Student: The target is a DUF2493 domain-containing protein, possibly just one domain of it, with this sequence: MKLLVCGGRDFMDRNIVFEVLDGVHAKRRIEVIIHGCARGADRLAGQWAKARGVLCAEVEAHWAAHGKGAGPRRNRAMLSLGPDGVVAFPGGDGTLNMIRIAEEAGIKVWLPCGMPEYKPTAPAGR

The starting binder is an antibody Fv: VH: QVQLQESGPGLVKPSQTLSLTCSFSGFSSKYFFAGIGWIRQPSGKGLEWLAHITNHGGKRYNPSLKSRLTISKDTSKNQVSLKITSVTAADTAVYFCAHEFFLGGGLDYWGQGTLVTVSS VL: DIQMTQSTSSLSASVGDRVTITCRASQSINNDLNWYQQKPGKAVKLLIQYADNLESGVPSRFSGSGSGTDYTLTISSLQQEDFATYFCQQDLGNSWTFGQGTKLEIK

The two are predicted to dock like this:
Amino acid sequence: MKLLVCGGRDFMDRNIVFEVLDGVHAKRRIEVIIHGCARGADRLAGQWAKARGVLCAEVEAHWAAHGKGAGPRRNRAMLSLGPDGVVAFPGGDGTLNMIRIAEEAGIKVWLPCGMPEYKPTAPAGR
Amino acid sequence: QVQLQESGPGLVKPSQTLSLTCSFSGFSSKYFFAGIGWIRQPSGKGLEWLAHITNHGGKRYNPSLKSRLTISKDTSKNQVSLKITSVTAADTAVYFCAHEFFLGGGLDYWGQGTLVTVSS
Amino acid sequence: DIQMTQSTSSLSASVGDRVTITCRASQSINNDLNWYQQKPGKAVKLLIQYADNLESGVPSRFSGSGSGTDYTLTISSLQQEDFATYFCQQDLGNSWTFGQGTKLEIK
């Protein structure tokens, strides 16, 4: 399975990320983790992949080249890699964007910690 | 070994709140616990998914019933509870809890079910 | 809402028969389909996940196939313990639905 992991850059609970990914891996073997190179959930998913000997496909946002559109552009690029599912840890607008575009593409999304309530903001971090 | 068991009131009067509890055991760090879902089956009818709660507090509800459903967990007791408000005879069913795996793994462990009858 | 249809509500067969149970989705579900076995007085048992992936401990006479909207469960040589009701279920997205069930009875 190709698994895309996203979540907030302030989501630092390594034990939850590892417990969730270990559980997914035991039920359906993860062949590659796809993440967006952000701190928090993305970095923890990369650490999990290294610790378990699982391949990692990293897609970096290029803020200097694309400005505020770098995040949404990176998220669409991750979808083009063809993930079989998305695990989303609590996060902000970037995480909500990833969830929305994955669901629009018909890709299964799991929110192991639920979806935090957010006030809508201007379209920043696209 | 994984075990799930439902408990409920057996009989509930119309317009009251139905409360159900799922007790679970046998999960470990080697055997992932993802969450508990609730499913019901009216006599001689099919299965209807009601709600799900993850081990970290994520919740989902059947959209057609969402206004009447509340799912919660008590991690200290290894229990998940479901409440259904304003019950009618249409809520008479066998109620199951099951371990829910989200990425298309299905409902891999089920309890035996508990019958709830809504009658005056 | 994705509706699941099992057009056959009851099916009669003999021990040793090859049995096929069908399930149709109202839209493409990308193999996000599971099969369950239900017997009176027993816990419901997951048989097949992801359309064709056999759950651990399920006998190899069970197999799943299909794609898009059309899926099948096959029992290659029916055994006495296989007389039960079989449900399909889609788990695409956040709302899950079951087929009405197919009861497999002794001929």
């Amino acid at each position: 399975m190709k698994l895309l992991v996203c979540g907030g850059r302030d989501f630092m609970d390594r034990n939850i990320v590892f417990e969730v990914l270990d559980g997914v891996h035991a039920k359906r073997r993860i062949e590659v983790i796809i993440h967006g190179c952000a701190r928090g959930a993305d970095r923890l998913a990369g650490q999990w992949a290294k610790a378990r000997g699982v391949l990692c496909a990293e897609v970096e946002a290029h803020w200097a080249a694309h400005g505020k559109g770098a995040g949404p552009r990176r998220n669409r690029a991750m979808l083009s890699l063809g993930p079989d599912g998305v695990v989303a840890f609590p996060g902000g607008d970037g995480t909500l964007n990833m969830i929305r575009i994955a669901e629009e593409a018909g890709i299964k999304v799991w929110l192991p910690c639920g979806m935090p309530e957010y006030k809508p903001t201007a379209p920043a971090g696209r | 070994q994984v075990q799930l068991q439902e408990s409920g009131p057996g009989l509930v009067k119309p317009s009251q709140t139905l409360s159900l509890t799922c007790s679970f055991s046998g999960f470990s760090s080697k055997y992932f616990f993802a969450g508990i879902g609730w499913i019901r089956q009216p006599s001689g009818k099919g299965l209807e998914w009601l709600a799900h709660i993850t081990n970290h507090g994520g919740k989902r509800y059947n959209p057609s019933l969402k206004s009447r459903l509340t799912i919660s967990k008590d991690t200290s007791k290894n229990q998940v509870s479901l409440k259904i408000t304003s019950v009618t005879a249409a809520d008479t069913a066998v109620y199951f809890c099951a371990h829910e795996f989200f990425l298309g793994g299905g409902l891999d462990y089920w309890g035996q079910g508990t019958l709830v009858t809504v009658s005056s | 809402d994705i509706q699941m249809t099992q057009s056959t509500s009851s099916l009669s067969a003999s021990v040793g028969d090859r049995v096929t149970i069908t399930c149709r989705a109202s839209q493409s579900i990308n193999n996000d389909l599971n099969w369950y076995q239900q017997k009176p007085g027993k816990a419901v048992k997951l048989l097949i996940q992801y359309a064709d992936n056999l759950e651990s401990g399920v006998p190899s006479r069970f197999s799943g196939s299909g794609s898009g909207t059309d899926y099948t469960l096959t029992i290659s040589s029916l055994q006495q313990e296989d007389f039960a009701t079989y449900f399909c279920q889609q788990d695409l997205g956040n709302s899950w639905t079951f087929g009405q069930g197919t009861k497999l009875e002794i001929k």

Where does it sit?

Tutor: Across the helix bearing target Glu19 and Lys27, and the loop around Lys108 and Trp110. Every structure and binding effect we discuss is computed, not measured. Binder residues carry HC or LC, for heavy or light chain, and all others are the target's. Numbering is sequential along each chain.

Student: Each round builds on the best design so far, the incumbent. What about HC Gly105 to Tyr with HC Asp108 to Met?

Tutor: The glycine has no stable contact, while the aspartate forms a salt bridge with Lys27. The pair is predicted to be harmful. No reliable pose emerges, so blaming the lost charge is only an inference.

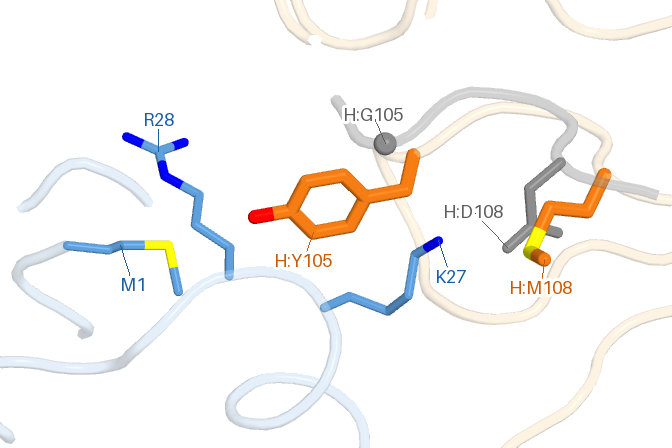
HC Gly105 to Tyr and HC Asp108 to Met, old side chains gray and new orange, with target Met1, Lys27 and Arg28 in blue. In every panel, a dashed line is a polar contact in that particular model; only those that persist from model to model count as bonds in the text.

Student: And LC Asp32 to Tyr with LC Ser95 to Leu?

Tutor: The aspartate pairs with Lys108; the serine has no steady partner. This is expected to enhance affinity greatly and becomes the incumbent. The tyrosine lies against Lys108 and hydrogen-bonds to the Asp84 backbone, while the leucine makes no lasting contact. A ring offering both packing and a hydroxyl may explain the gain, though neither swap is isolated.

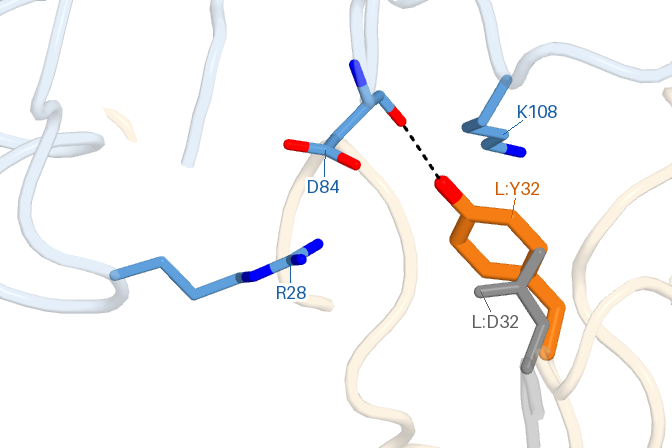
LC Asp32 to Tyr, with target Arg28, Asp84 and Lys108.

Student: How about HC Phe32 to Lys with LC Gln49 to Asp?

Tutor: The phenylalanine covers Glu19, Val20 and Gly23; the framework glutamine grazes Lys27. The swaps are predicted to be harmless but no help, so the incumbent stays. The aspartate bridges to Lys27, while the lysine keeps only Glu19, perhaps trading packing for charge pairing.

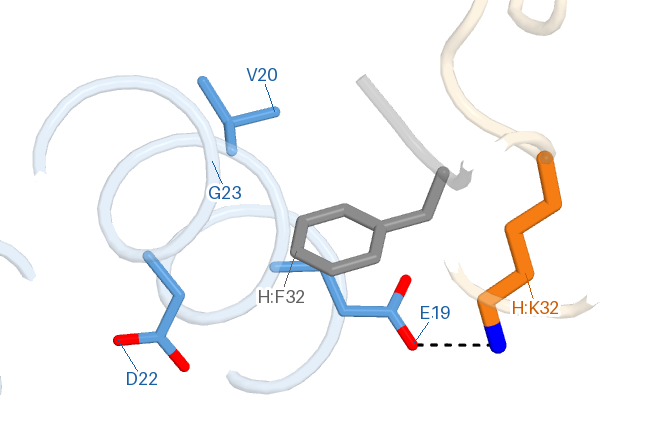
HC Phe32 to Lys, with target Glu19, Val20 and Gly23.

Student: HC Thr54 to Tyr with LC Gln49 to Tyr?

Tutor: The threonine, in CDR-H2, touches Trp110 and Pro112 and hydrogen-bonds to the latter's backbone; the glutamine skims Lys27. The variant is inferior by the score. LC Tyr49 engages Lys27, but the binder shifts and HC Tyr54 finds no stable partner. Its ring may be too bulky there.

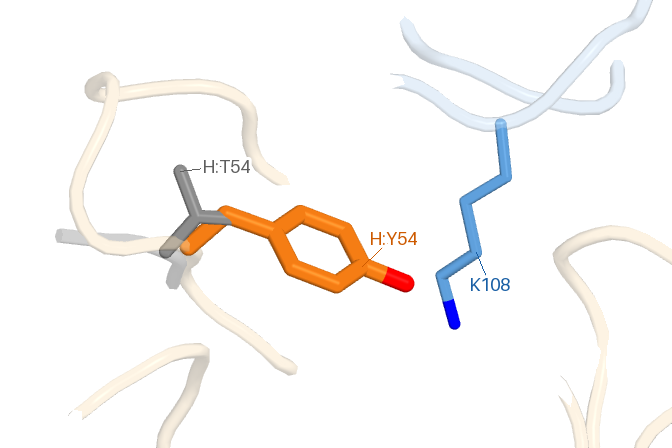
HC Thr54 to Tyr near target Lys108, the old binder overlaid on the new pose.

Student: What of HC Phe101 to Trp with LC Asp91 to Glu?

Tutor: The CDR-H3 phenylalanine rests on Lys27, and the aspartate's backbone hydrogen-bonds to Lys108. The pair is computed to be favorable and is carried forward. The glutamate keeps that bond, and the tryptophan reaches Gly23 as well as Lys27, so wider coverage of the helix may contribute.

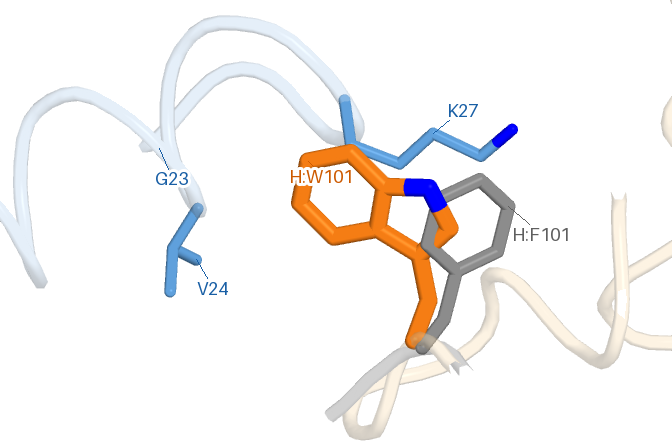
HC Phe101 to Trp, with target Gly23, Val24 and Lys27.

Student: HC Phe32 to Leu with LC Leu92 to Tyr?

Tutor: The original residues meet Glu19 and Gly23, and Lys108, respectively. This is expected to reduce affinity sharply. The pose moves, HC Leu32 only brushes Trp110, and LC Tyr92 has no steady contact. Either original may help seat the binder.

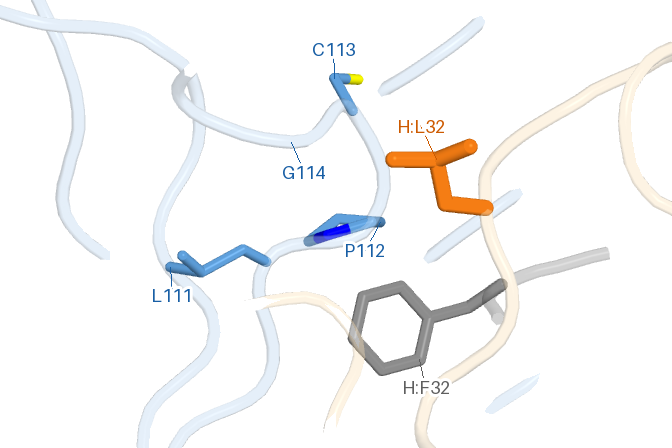
HC Phe32 to Leu near target Leu111 through Gly114, the old binder overlaid on the new pose.

Student: And HC Asn55 to Lys with HC Gly58 to Phe?

Tutor: The asparagine lightly touches Glu19, and the glycine skirts Leu111 through Gly114. The result is far inferior by the score. The phenylalanine reaches Tyr118, but the lysine settles on nothing. CDR-H2 may lack room, though the contacts don't explain so large a drop.

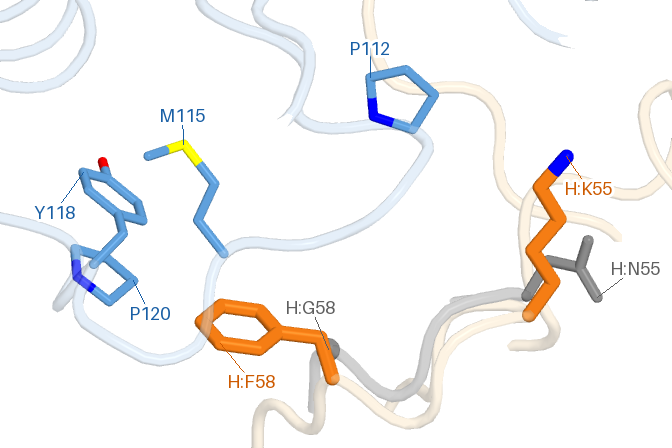
HC Gly58 to Phe and HC Asn55 to Lys near target Pro112 and Tyr118, the old binder overlaid on the new pose.

Student: HC Gly105 to Gln with LC Tyr32 to Gln?

Tutor: The glycine grazes Lys27; the tyrosine holds Asp84 and Lys108. These swaps are computed to be strongly unfavorable. HC Gln105 leans on Lys27, which loses its salt bridge to LC Glu55, and LC Gln32 only brushes Gly106 and Lys108. Crowding and the missing ring could both matter.

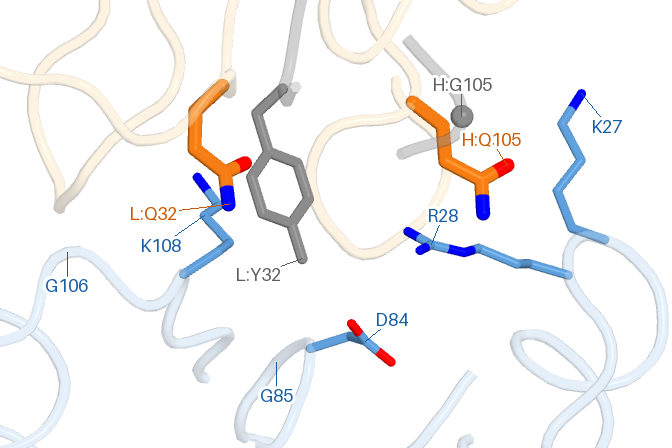
LC Tyr32 to Gln and HC Gly105 to Gln, with target Lys27, Asp84 and Lys108.

Student: What about HC Asn55 to Leu with LC Leu92 to Phe?

Tutor: The asparagine just reaches Glu19, and the CDR-L3 leucine sits against Lys108. The pair is predicted to be very harmful. The replacements merely graze Pro112 and Lys108, respectively, and the binder shifts, parting HC Thr54 from Pro112 and HC His56 from Ile16. That displacement probably costs more than the local changes.

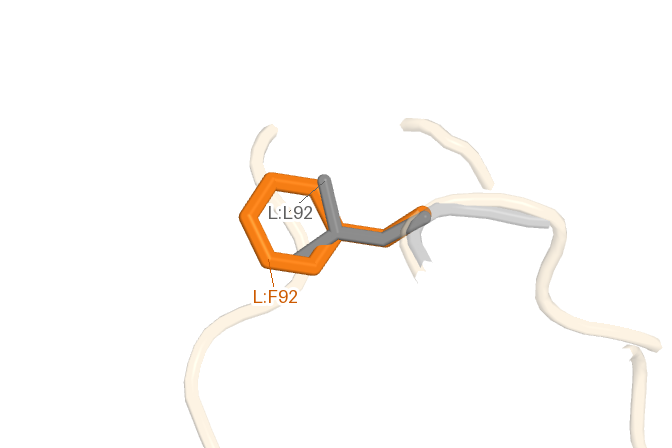
LC Leu92 to Phe, the old binder overlaid on the new pose, with no target residue near enough to draw.

Student: LC Leu92 to Gly with LC Asn94 to Ser?

Tutor: The leucine contacts Lys108, and the asparagine skims Glu103. Affinity is expected to fall steeply. The glycine makes no stable contact, the serine hardly reaches Gly125, and a changed pose again loosens CDR-H2. Leucine's particular shape may help orient the binder.

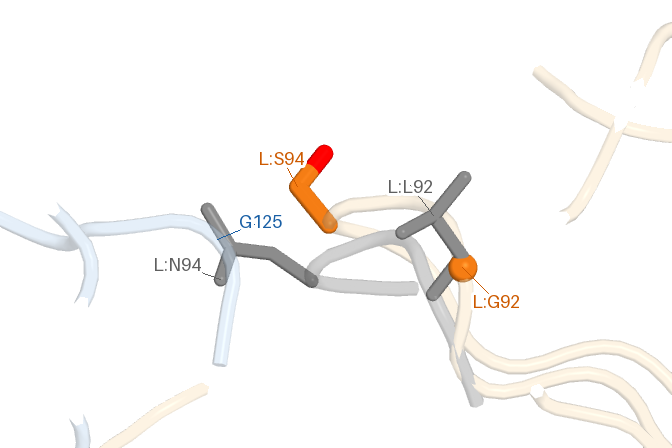
LC Asn94 to Ser and LC Leu92 to Gly with target Gly125, the old binder overlaid on the new pose.

Student: And HC Trp101 to Phe with LC Leu92 to Tyr?

Tutor: The tryptophan covers Gly23 and Lys27, the leucine Lys108. By the score, this is much inferior. The phenylalanine meets Val24 and Lys27, but the tyrosine lacks a steady partner and the pose moves. Such movement accompanies each replacement of LC Leu92, which casts suspicion on that swap.

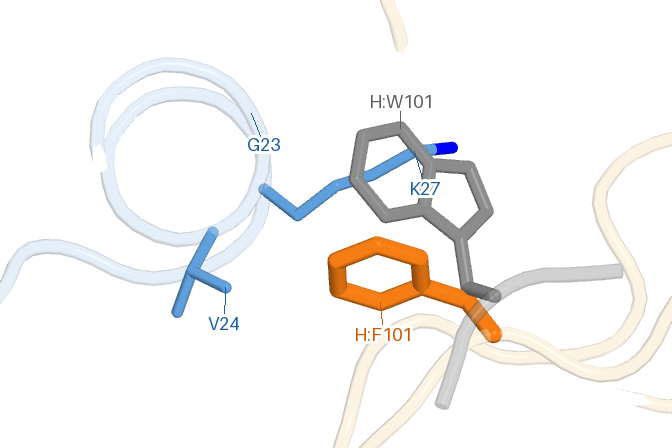
HC Trp101 to Phe, with target Gly23, Val24 and Lys27.

Student: HC His56 to Asn with HC Gly105 to Ala?

Tutor: The histidine nestles against Ile16 and Cys113 and hydrogen-bonds to Glu19; the glycine brushes Lys27. The combination is computed to be highly unfavorable. There is no trustworthy pose to inspect, but asparagine may not replace the ring's packing, or CDR-H3 may need glycine's flexibility.

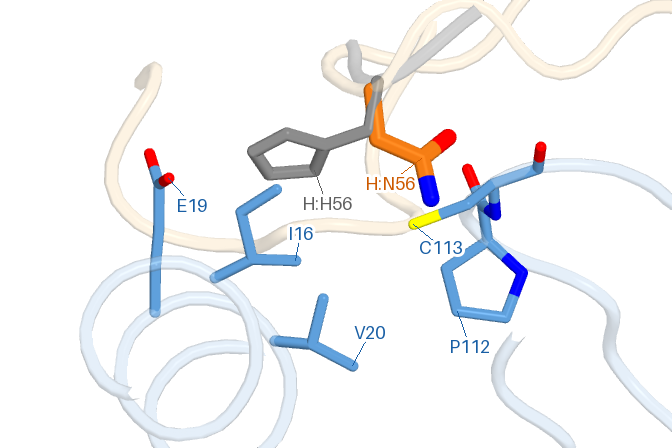
HC His56 to Asn near target Ile16, Glu19 and Cys113, the variant overlaid on the earlier pose.

Student: How about HC Phe32 to Ser with HC Trp101 to Phe?

Tutor: Both old rings touch Gly23, the first also Glu19 and the second Lys27. This is expected to reduce affinity. The serine hydrogen-bonds to Glu19 and the new phenylalanine keeps Lys27, but smaller side chains probably cover the helix less well.

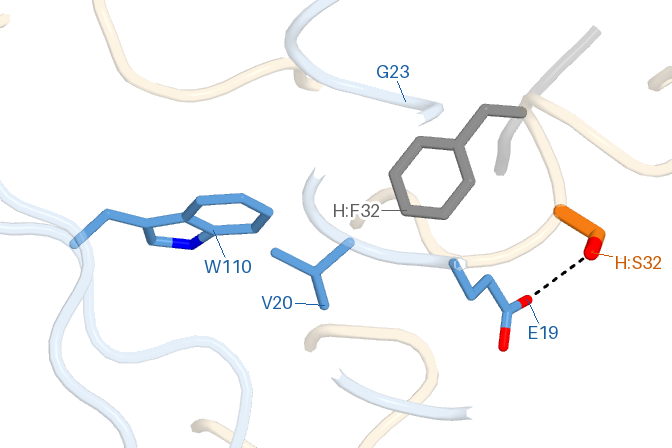
HC Phe32 to Ser, with target Glu19, Val20, Gly23 and Trp110.

Student: LC Glu91 to Asp with LC Gly93 to Ile?

Tutor: The glutamate's backbone bonds to Lys108; the glycine has no regular contact. The pair is predicted to be helpful and makes the new incumbent. The aspartate keeps that bond and adds a salt bridge to Lys108, the isoleucine meets Pro123, and HC Glu100 hydrogen-bonds to Trp110. Charge pairing and nonpolar packing may both contribute.

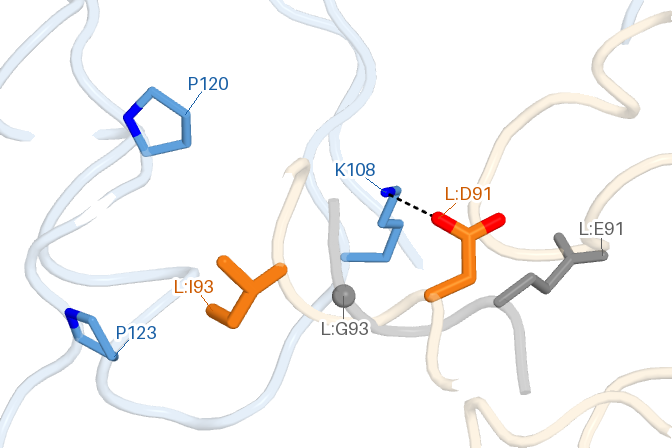
LC Gly93 to Ile and LC Glu91 to Asp, with target Lys108, Pro120 and Pro123.

Student: And HC Arg60 to Tyr with HC Trp101 to Tyr?

Tutor: The arginine lies on Tyr118, the tryptophan on Lys27. This variant is superior by the score, and both swaps are kept. HC Tyr101 retains Lys27, HC Tyr60 spans Tyr118 and Pro120, and CDR-H2 gains hydrogen bonds to the Leu111 and Pro112 backbone. Aromatic rings pack well against proline, which may be part of the reason.

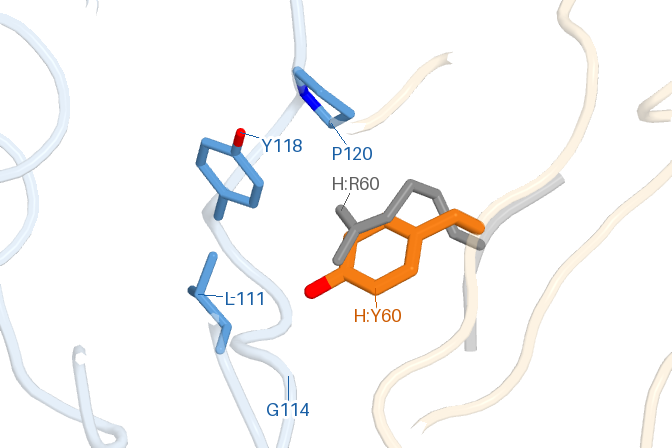
HC Arg60 to Tyr, with target Leu111, Tyr118 and Pro120.

Student: Which design ranks highest overall?

Tutor: That one, far superior to the start by the score and with a confidently predicted interface. It carries HC Tyr60, HC Tyr101, LC Tyr32, LC Ile93 and LC Leu95: VH: QVQLQESGPGLVKPSQTLSLTCSFSGFSSKYFFAGIGWIRQPSGKGLEWLAHITNHGGKYYNPSLKSRLTISKDTSKNQVSLKITSVTAADTAVYFCAHEYFLGGGLDYWGQGTLVTVSS VL: DIQMTQSTSSLSASVGDRVTITCRASQSINNYLNWYQQKPGKAVKLLIQYADNLESGVPSRFSGSGSGTDYTLTISSLQQEDFATYFCQQDLINLWTFGQGTKLEIK

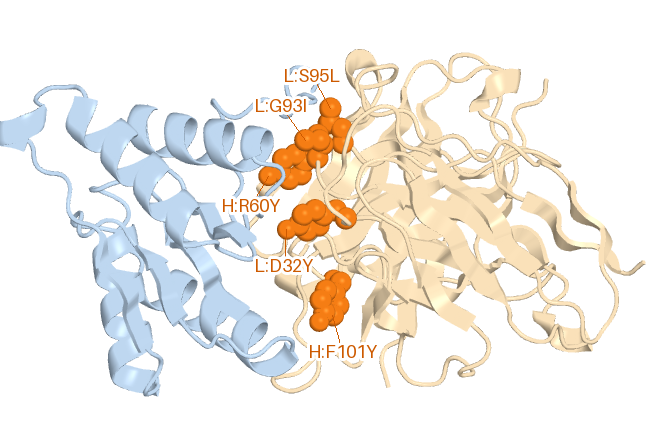
The final complex, target pale blue and binder pale orange, with side chains that differ from the start as orange spheres.

Student: So what does this target want from a binder?

Tutor: The swaps come in pairs, so individual preferences are inferred. Along the helix and Trp110, the predictions favor aromatic or nonpolar side chains: HC Phe32, HC Tyr101, HC Phe102 and HC Leu103. They favor acids facing the lysines, HC Asp108 at Lys27 and LC Asp91 at Lys108, with LC Tyr32 lying along the latter. Compact HC Thr54 and the ring-bearing HC His56 hold the loop around Pro112, while HC Tyr60 and LC Ile93 offer nonpolar surface to Pro120 and Pro123.

They disfavor variants that replace LC Leu92 or HC Gly105, enlarge HC Thr54, HC Asn55 or HC Gly58, or give up the rings of HC His56 or LC Tyr32. New contacts are a poor bargain when the binder shifts and CDR-H2 loses its hold.